The target, calmodulin-2 from commelinids: MADQLTDEQIAEFKEAFSLFDKDGDGCITTKELGTVMRSLGQNPTEAELQDMINEVDADGNGTIDFPEFLNLMAKKMKDTDSEEELKEAFRVFDKDQNGFISAAELRHVMTNLGEKLTDEEVDEMIREADVDGDGQINYEEFVKVMMAK

The starting antibody Fv: VH: DVQLQESGPSLVKPSQTLSLTCSVTGDSITRKSFSWIRKFPGNRLEYMGYVKHNGSTGYNPSLKSRISITRDTSKNQYYLDLNSVTTEDTATYYCANKSPWYWGQGTLVTVSA VL: DIVLTQSPATLSVTPGNSVSLSCRASQSYENIIHWYQQKSHESPRLLIKYADTLNSGIPSRFRGRGRGTRFRLSINSVETEDFGMYFCQQEGLDTTTFGGGTKLEIK

In silico complex, binder last:
Amino acid sequence: MADQLTDEQIAEFKEAFSLFDKDGDGCITTKELGTVMRSLGQNPTEAELQDMINEVDADGNGTIDFPEFLNLMAKKMKDTDSEEELKEAFRVFDKDQNGFISAAELRHVMTNLGEKLTDEEVDEMIREADVDGDGQINYEEFVKVMMAK
Amino acid sequence: DVQLQESGPSLVKPSQTLSLTCSVTGDSITRKSFSWIRKFPGNRLEYMGYVKHNGSTGYNPSLKSRISITRDTSKNQYYLDLNSVTTEDTATYYCANKSPWYWGQGTLVTVSA
Amino acid sequence: DIVLTQSPATLSVTPGNSVSLSCRASQSYENIIHWYQQKSHESPRLLIKYADTLNSGIPSRFRGRGRGTRFRLSINSVETEDFGMYFCQQEGLDTTTFGGGTKLEIK
């Protein structure tokens, strides 16, 4: 099952969706998806919008009904929650609160949180993240790259 | 105004295929999604399935082995085929949009020997 | 699969009185509920969309309410043209389910 939305979120999403349902048939165009999301305070990237459209309308020439819209929004909200959970886990080790931790600390978090990545995948990501070789990794950027996958 | 009109036989014999047509005017089946619903004697409604603007379909699991929804975009029509009918398939058949917020007039199909 | 349980099955009312029809969903979350009226020999007519939004052209004596799993349709001061069948419907991602209906009839 997709993650559950609260009744309050559904009411908010219904109101926004209805403003763009110009034909009164329960649908919006796929071209309107980004505009509806922005009216709800979301800021999807062009790549994110294309992925969402592909999920419900691969050729992008059609419409989205409200259940499809809710499902797309629920998945978007879940991905945001997962990103924040990882950042919080890393932040425990950022005692200076400067946005950086050591490569050893980052590996420790990745290994202990039971992420689905293999040790080799983690090692490669750490090597890429420590581009200047100073042993300090911007974990918020690391999480963004990891979650974009 | 969008209008939906069902057409097809009013009598079908058991074991045959029930075939219905929905003619759509006032909008395009390549832009919008449409559905078939039926109402049994006794006033029970059943959503049978839909066809989206891109041609993809979804079917009620109870009918999935017997139902096919197809379309002809050049005629702006979509179709219902229900295979291997029995007397339990006697119902009024409606075409509608996918939601389904607006409906055709309905056509009664009787399945009888 | 979601089941919508409508009650009562039949509701007898004298014109001028008010009624409330019940629809209960088996799914505990994300229920998108619409209400329809169907009179004899007519197609269903959308009354209420999204549980509580009156459809265009529908008299204001109809009111929908509900959240979660419990939904109601109210008709204030029932008129003679209101007698007929009433259905709730849950609009799902790949499936749509109708309730069993409530017959509103003259007492």
């Amino acid at each position: 099952m997709a993650d559950q939305l609260t009744d309050e979120q559904i009411a908010e999403f219904k109101e926004a969706f209805s403003l763009f349902d110009k034909d009164g048939d329960g649908c919006i165009t796929t071209k309107e998806l980004g505009t509806v999301m922005r009216s709800l305070g979301q800021n999807p990237t062009e790549a994110e919008l294309q992925d969402m459209i592909n999920e419900v309308d691969a050729d992008g020439n059609g419409t989205i009904d409200f259940p499809e819209f809710l499902n797309l929004m629920a998945k978007k909200m879940k991905d945001t929650d997962s990103e924040e959970e990882l950042k919080e886990a890393f932040r425990v080790f950022d005692k200076d609160q400067n946005g950086f931790i050591s490569a050893a600390e980052l590996r420790h978090v990745m290994t202990n949180l039971g992420e689905k990545l293999t040790d080799e995948e983690v090692d490669e990501m750490i090597r890429e993240a420590d581009v200047d070789g100073d042993g300090q990794i911007n974990y918020e950027e690391f999480v963004k790259v990891m979650m974009a996958k | 105004d969008v209008q939906l009109q069902e057409s097809g036989p009013s009598l079908v014999k058991p074991s045959q295929t029930l075939s219905l047509t929905c003619s759509v005017t006032g909008d395009s089946i390549t832009r919008k999604s449409f559905s078939w619903i039926r109402k049994f004697p006794g006033n029970r409604l059943e959503y049978m399935g839909y066809v989206k603007h891109n041609g993809s379909t979804g079917y009620n699991p109870s009918l999935k082995s017997r139902i096919s929804i197809t379309r002809d975009t050049s005629k702006n029509q979509y179709y219902l085929d229900l295979n291997s009918v029995t007397t339990e398939d006697t119902a009024t058949y409606y075409c509608a949009n996918k939601s389904p917020w607006y409906w055709g007039q309905g056509t009664l199909v009787t399945v009888s020997a | 699969d979601i089941v919508l349980t409508q009650s009562p099955a039949t509701l007898s009312v004298t014109p001028g009185n008010s009624v409330s029809l019940s629809c209960r969903a088996s799914q505990s979350y994300e229920n998108i509920i619409h209400w329809y009226q169907q009179k004899s020999h007519e197609s269903p007519r959308l009354l209420i969309k999204y549980a509580d939004t009156l459809n265009s052209g529908i008299p204001s004596r109809f009111r929908g309410r509900g959240r979660g799993t419990r939904f109601r349709l109210s008709i204030n001061s029932v008129e003679t043209e209101d007698f007929g069948m009433y259905f709730c419907q849950q609009e799902g991602l790949d499936t749509t389910t109708f309730g069993g209906g409530t017959k509103l009839e003259i007492k």

The site combined target helices bearing I10, K14, F66, P67 and L70 with acidic loops around target D23 to G26 and D57 to D65. The heavy chain mainly faced the loops, and the light chain the helices. Residues are numbered sequentially along each chain. Every structure and binding outcome here was computed, and none was measured.

## Design 1: heavy 98 and light 92

With heavy K98->R/light G92->Q in place, the binder was predicted to fall far short of the starting antibody, which remained the current lead. Heavy K98 in CDR-H3 had formed a salt bridge with target D65, while light G92 in CDR-L3 had only grazed target P67. Arginine kept the charge, but both substitutions added bulk. The variant could not be placed reliably, so crowding was only a possible explanation.

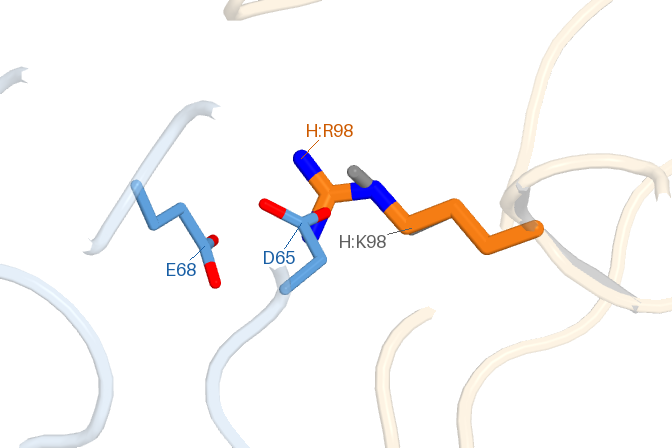
Heavy K98->R near target D65 and E68, overlaid on the earlier pose, with the old side chain gray, the new one orange and target residues blue. Throughout, dashed lines are the polar contacts of just the one model drawn; only those that persist from model to model count as bonds in the text.

## Design 2: heavy 52 and light 32

The prediction for heavy K52->N/light I32->F was that binding went sharply down. Heavy K52 in CDR-H2 had paired with target E68 and hydrogen-bonded to the backbone of target V56. Light I32 in CDR-L1 had nestled against target F66, P67 and L70. No dependable complex emerged, but asparagine could not supply the charge, and phenylalanine may have been too large for the patch.

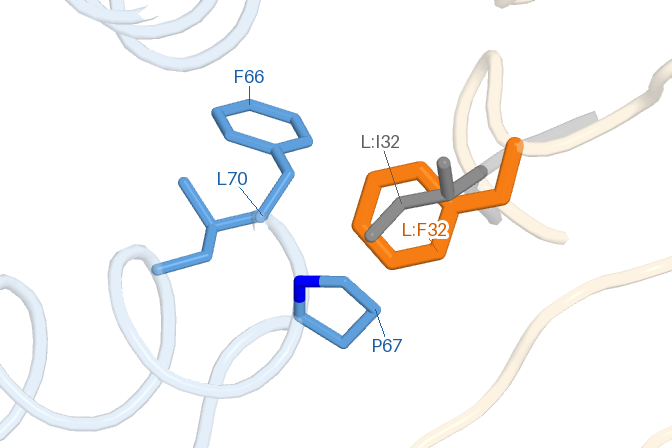
Light I32->F beside target F66, P67 and L70.

## Design 3: light 30 and 53

After light E30->L/T53->D, the modelled binder held the target more tightly than the current lead did. In CDR-L1, light E30 had touched target I10 and hydrogen-bonded to the backbone of target L5. Leucine lay against both target I10 and L70, a natural match for these nonpolar residues, and light Y29 took over the backbone bond. In CDR-L2, light D53 replaced threonine's hydrogen bond to target K14 with packing and a salt bridge. Either change could have helped, and both were carried forward.

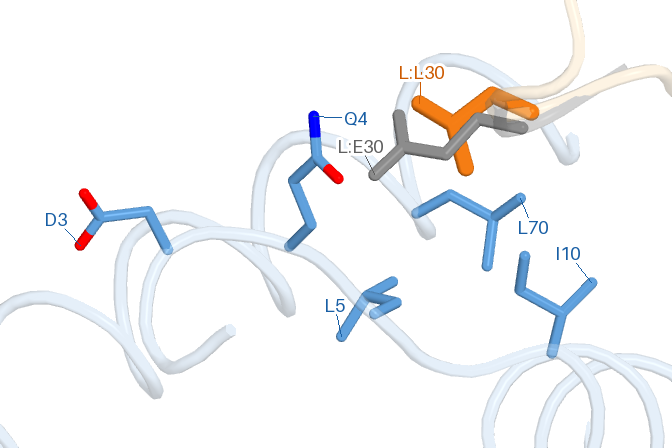
Light E30->L among target D3, Q4, L5, I10 and L70.

## Design 4: heavy 53 and light 92

Against the target, the heavy H53->N/light G92->I variant was predicted to perform far worse than the current lead. Heavy H53 in CDR-H2 had touched target D57 and G62 and hydrogen-bonded to the aspartate, whereas asparagine kept only the glycine contact. Light I92 still merely brushed target P67, and light Y29 and D53 lost their packing against target Q4 and K14, respectively. The pair apparently gave up a useful polar contact while adding unproductive bulk.

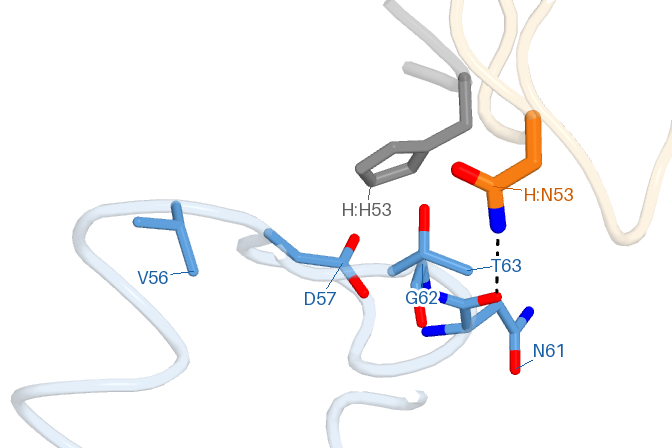
Heavy H53->N with target V56, D57, N61, G62 and T63.

## Design 5: heavy 54 and light 50

With heavy N54->K/light Y50->N in place, the modelled binder greatly underperformed the current lead. Heavy N54 in CDR-H2 had scarcely reached target V56, but light Y50 in CDR-L2 had rested against target K14 and F66. Losing that broad aromatic surface seemed the likelier cause, although there was no trustworthy structure to check.

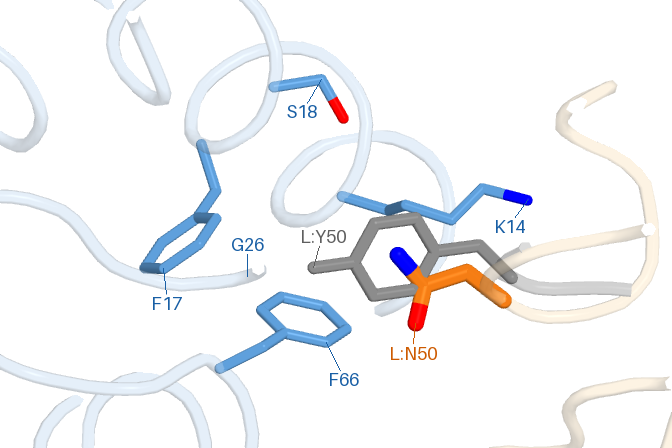
Light Y50->N with target K14, F17, S18, G26 and F66.

## Design 6: heavy 99 and light 53

For heavy S99->Y/light D53->Q, computed binding was steeply down. Heavy S99 in CDR-H3 had hydrogen-bonded to the backbone of target D25, and tyrosine traded that bond for packing across target D25, G26, C27 and D65. Light Q53 bonded to target S18 instead of pairing with target K14, while light Y50 swapped its packing on that lysine for a backbone hydrogen bond. The new contacts apparently could not repay those lost.

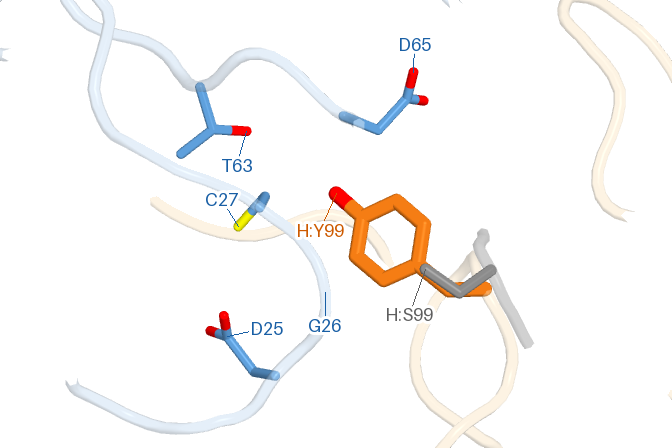
Heavy S99->Y beside target D25, G26, C27, T63 and D65.

## Design 7: heavy 32 and light 91

After heavy K32->Y/light E91->Y, the binder was expected to hold on far more loosely than the current lead. Heavy K32 in CDR-H1 had formed salt bridges with target D23 and D25 and touched target T63. Light E91 in CDR-L3 had sat against target P67, near the like charge of target D65. The variant's placement was uncertain, but losing the lysine or accommodating the rings may have outweighed any relief from repulsion.

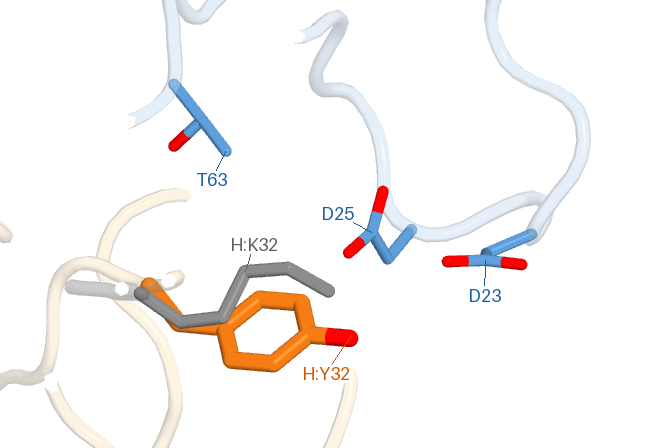
Heavy K32->Y near target D23, D25 and T63.

## Design 8: heavy 98 and light 50

The heavy K98->G/light Y50->V variant performed far worse than the current lead in the prediction. It removed both the charge that had paired with target D65 and the ring that had covered target K14 and F66. No convincing binding mode was found, and either loss could have been responsible.

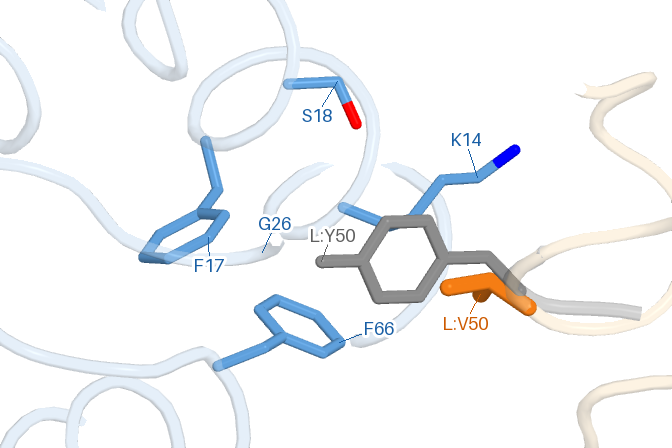
Light Y50->V overlaid on the earlier pose, with target K14, F17, S18, G26 and F66.

## Design 9: heavy 32 and light 50

With heavy K32->H/light Y50->L in place, the binder was predicted to trail the current lead by a wide margin. Its contacts could not be assigned with confidence. Histidine, shorter than lysine and mostly neutral, was probably a poorer partner for target D23 and D25. Leucine offered a nonpolar surface to target K14 and F66, but lacked tyrosine's flat ring.

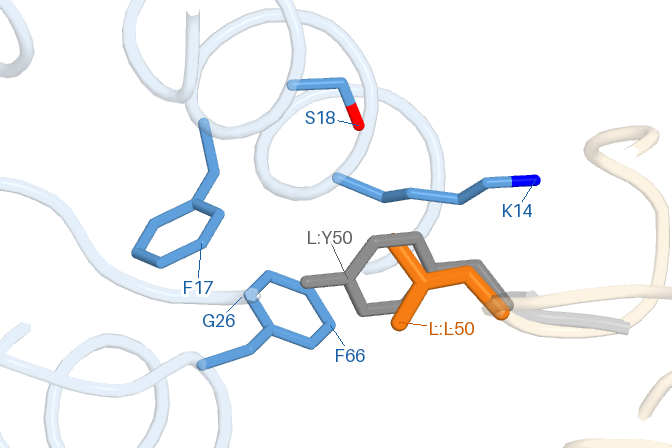
Light Y50->L among target K14, F17, S18, G26 and F66.

## Design 10: heavy 101 and light 91

The call for heavy W101->F/light E91->Q was that predicted binding went up. In CDR-H3, tryptophan had covered target G24, D25 and G26, and the smaller phenylalanine retained the latter two. Light Q91 kept glutamate's contact with target P67 without placing a negative charge beside target D65. Reduced repulsion was a plausible reason for the gain, though it was not tested separately. Both substitutions entered the current lead.

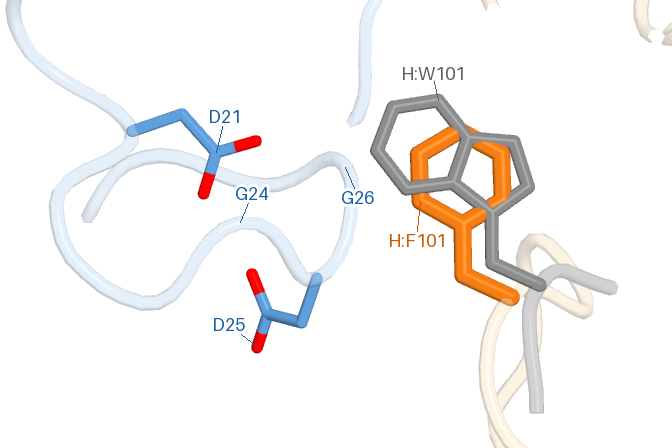
Heavy W101->F beside target D21, G24, D25 and G26.

## Design 11: heavy 53 and 101

After heavy H53->Y/F101->I, the modelled grip was much looser than the current lead's. Heavy H53 had by now been hydrogen-bonding to target D57 and D59. Tyrosine still touched target D57 but bonded instead to the backbone of target V56 and T63. Heavy I101 kept target D25 and lost target G26. Histidine's bonds to the acidic loop, the ring's coverage of glycine, or both may have mattered.

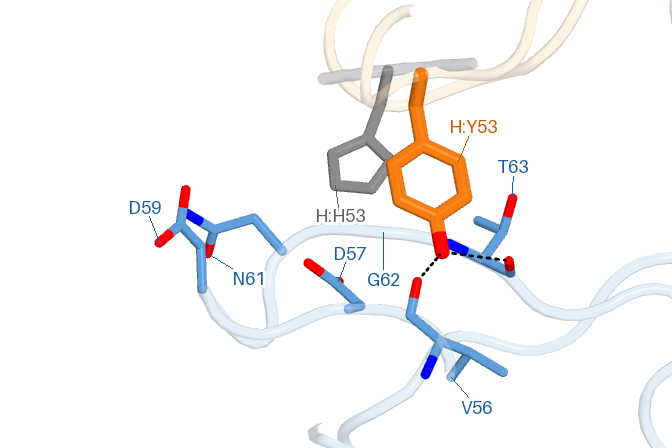
Heavy H53->Y with target V56, D57, D59, N61, G62 and T63.

## Design 12: heavy 102 and light 30

Against the target, the heavy Y102->N/light L30->S variant was computed to fare far worse than the current lead. Heavy N102 in CDR-H3 lost tyrosine's contact with target D25, and heavy S99 and F101 also let go of that residue. Light S30 exchanged leucine's packing against target I10 and L70 for a hydrogen bond to the backbone of target A2. The small polar side chains seemingly cost more than was recovered elsewhere, including a new salt bridge from heavy K98 to target E68.

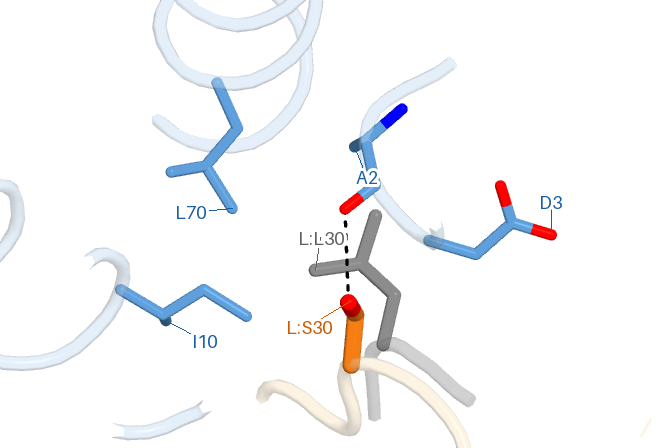
Light L30->S near target A2, D3, I10 and L70.

## Design 13: heavy 31 and 102

With heavy R31->N/Y102->F in place, the binder was predicted to outperform the current lead. Heavy R31 in CDR-H1 had only skimmed target N61, G62 and T63, while asparagine settled against target N61. Heavy F102 stayed on target D25, suggesting that tyrosine's hydroxyl was dispensable, and heavy H53 gained packing against target D59. However, heavy K32 lost its contacts with target D25 and T63, and heavy K52 its bond to target V56, so the contacts did not fully explain the gain. Both substitutions were kept.

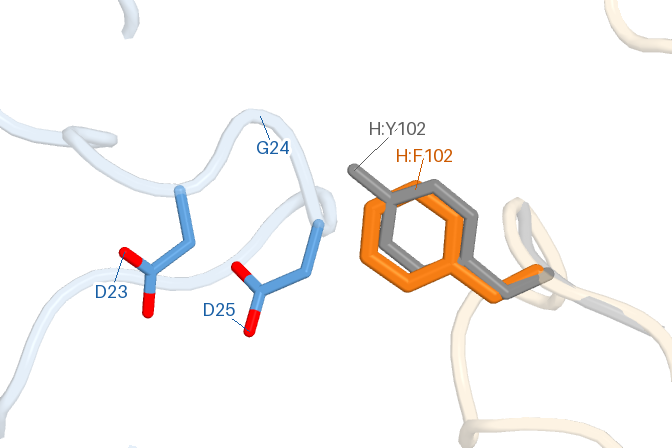
Heavy Y102->F beside target D23, G24 and D25.

## Design 14: light 53 and 91

For light D53->N/Q91->D, predicted binding was far down. Light N53 lost the salt bridge to target K14 and made only glancing contact with it and target S18. Light D91 still touched target P67 but returned a negative charge to the vicinity of target D65. Removing an attraction while adding a repulsion probably explained the drop.

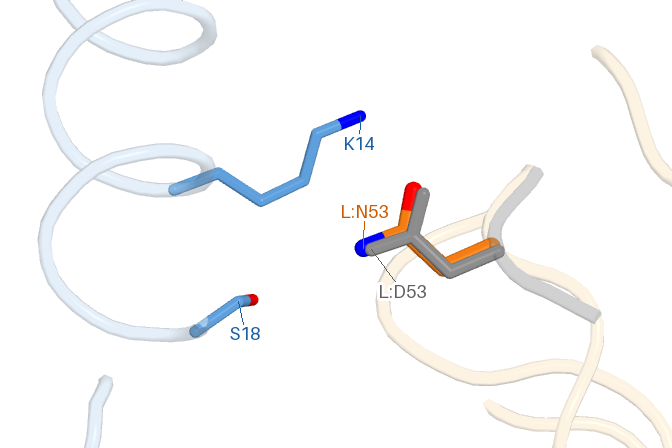
Light D53->N near target K14 and S18.

## Design 15: light 29 and 52

After light Y29->V/D52->Y, the binder was expected to hold on about as tightly as the current lead. Light Y29 in CDR-L1 had engaged target Q4 and L5, and light D52 in CDR-L2 had paired with target K14. Neither replacement made a lasting contact, and light L93 left target P67. New contacts from light L30 to target A2 and light N31 to target D7 may have compensated. The substitutions were not kept.

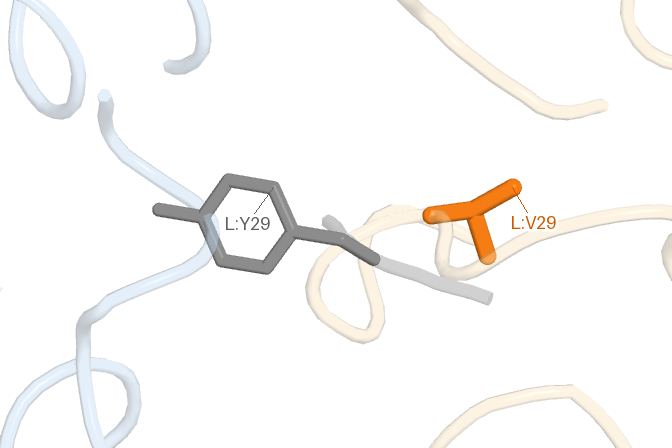
Light Y29->V, with the old binder overlaid on the new pose and no target residue close enough to draw.

## What the predictions favored

Design 13 was the best overall and was predicted to bind far better than the start, with a confidently modelled interface. It carried heavy R31->N/W101->F/Y102->F and light E30->L/T53->D/E91->Q.

Its sequence: VH: DVQLQESGPSLVKPSQTLSLTCSVTGDSITNKSFSWIRKFPGNRLEYMGYVKHNGSTGYNPSLKSRISITRDTSKNQYYLDLNSVTTEDTATYYCANKSPFFWGQGTLVTVSA VL: DIVLTQSPATLSVTPGNSVSLSCRASQSYLNIIHWYQQKSHESPRLLIKYADDLNSGIPSRFRGRGRGTRFRLSINSVETEDFGMYFCQQQGLDTTTFGGGTKLEIK

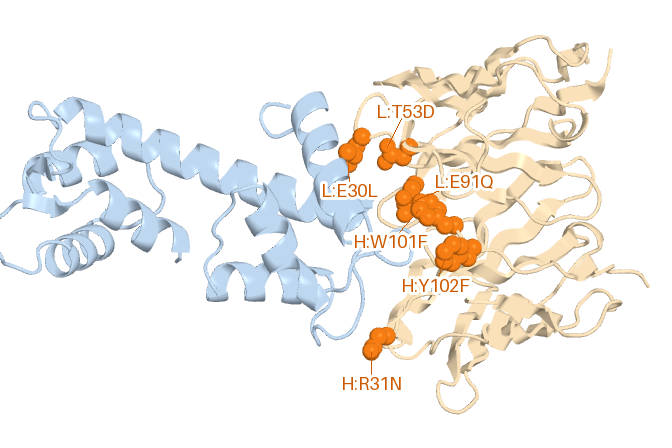
The whole final complex, with the target pale blue, the binder pale orange and side chains that differ from the start as orange spheres.

Because substitutions came in pairs, preferences at single positions remained inferences. Along the acidic surface, the predictions favored lysines at heavy 32, 52 and 98, facing target D23, E68 and D65, respectively, and histidine at heavy 53 for target D57 and D59. Around target D25 and G26, they favored small backbone hydrogen-bond partners at heavy 97 and 99 and aromatic rings at heavy 101 and 102, where phenylalanine sufficed.

On the helices, they favored aliphatic side chains at light 30 and 32 for target I10, F66, P67 and L70. Target K14 was best served by tyrosine at light 50 and aspartate at light 53, while light 29 and 52 tolerated change. Neutral glutamine suited light 91.

The predictions argued against placing an acid near target D65, replacing the paired lysines, adding bulk at light 92 or heavy 99, or exchanging the contacting rings for smaller nonaromatic side chains.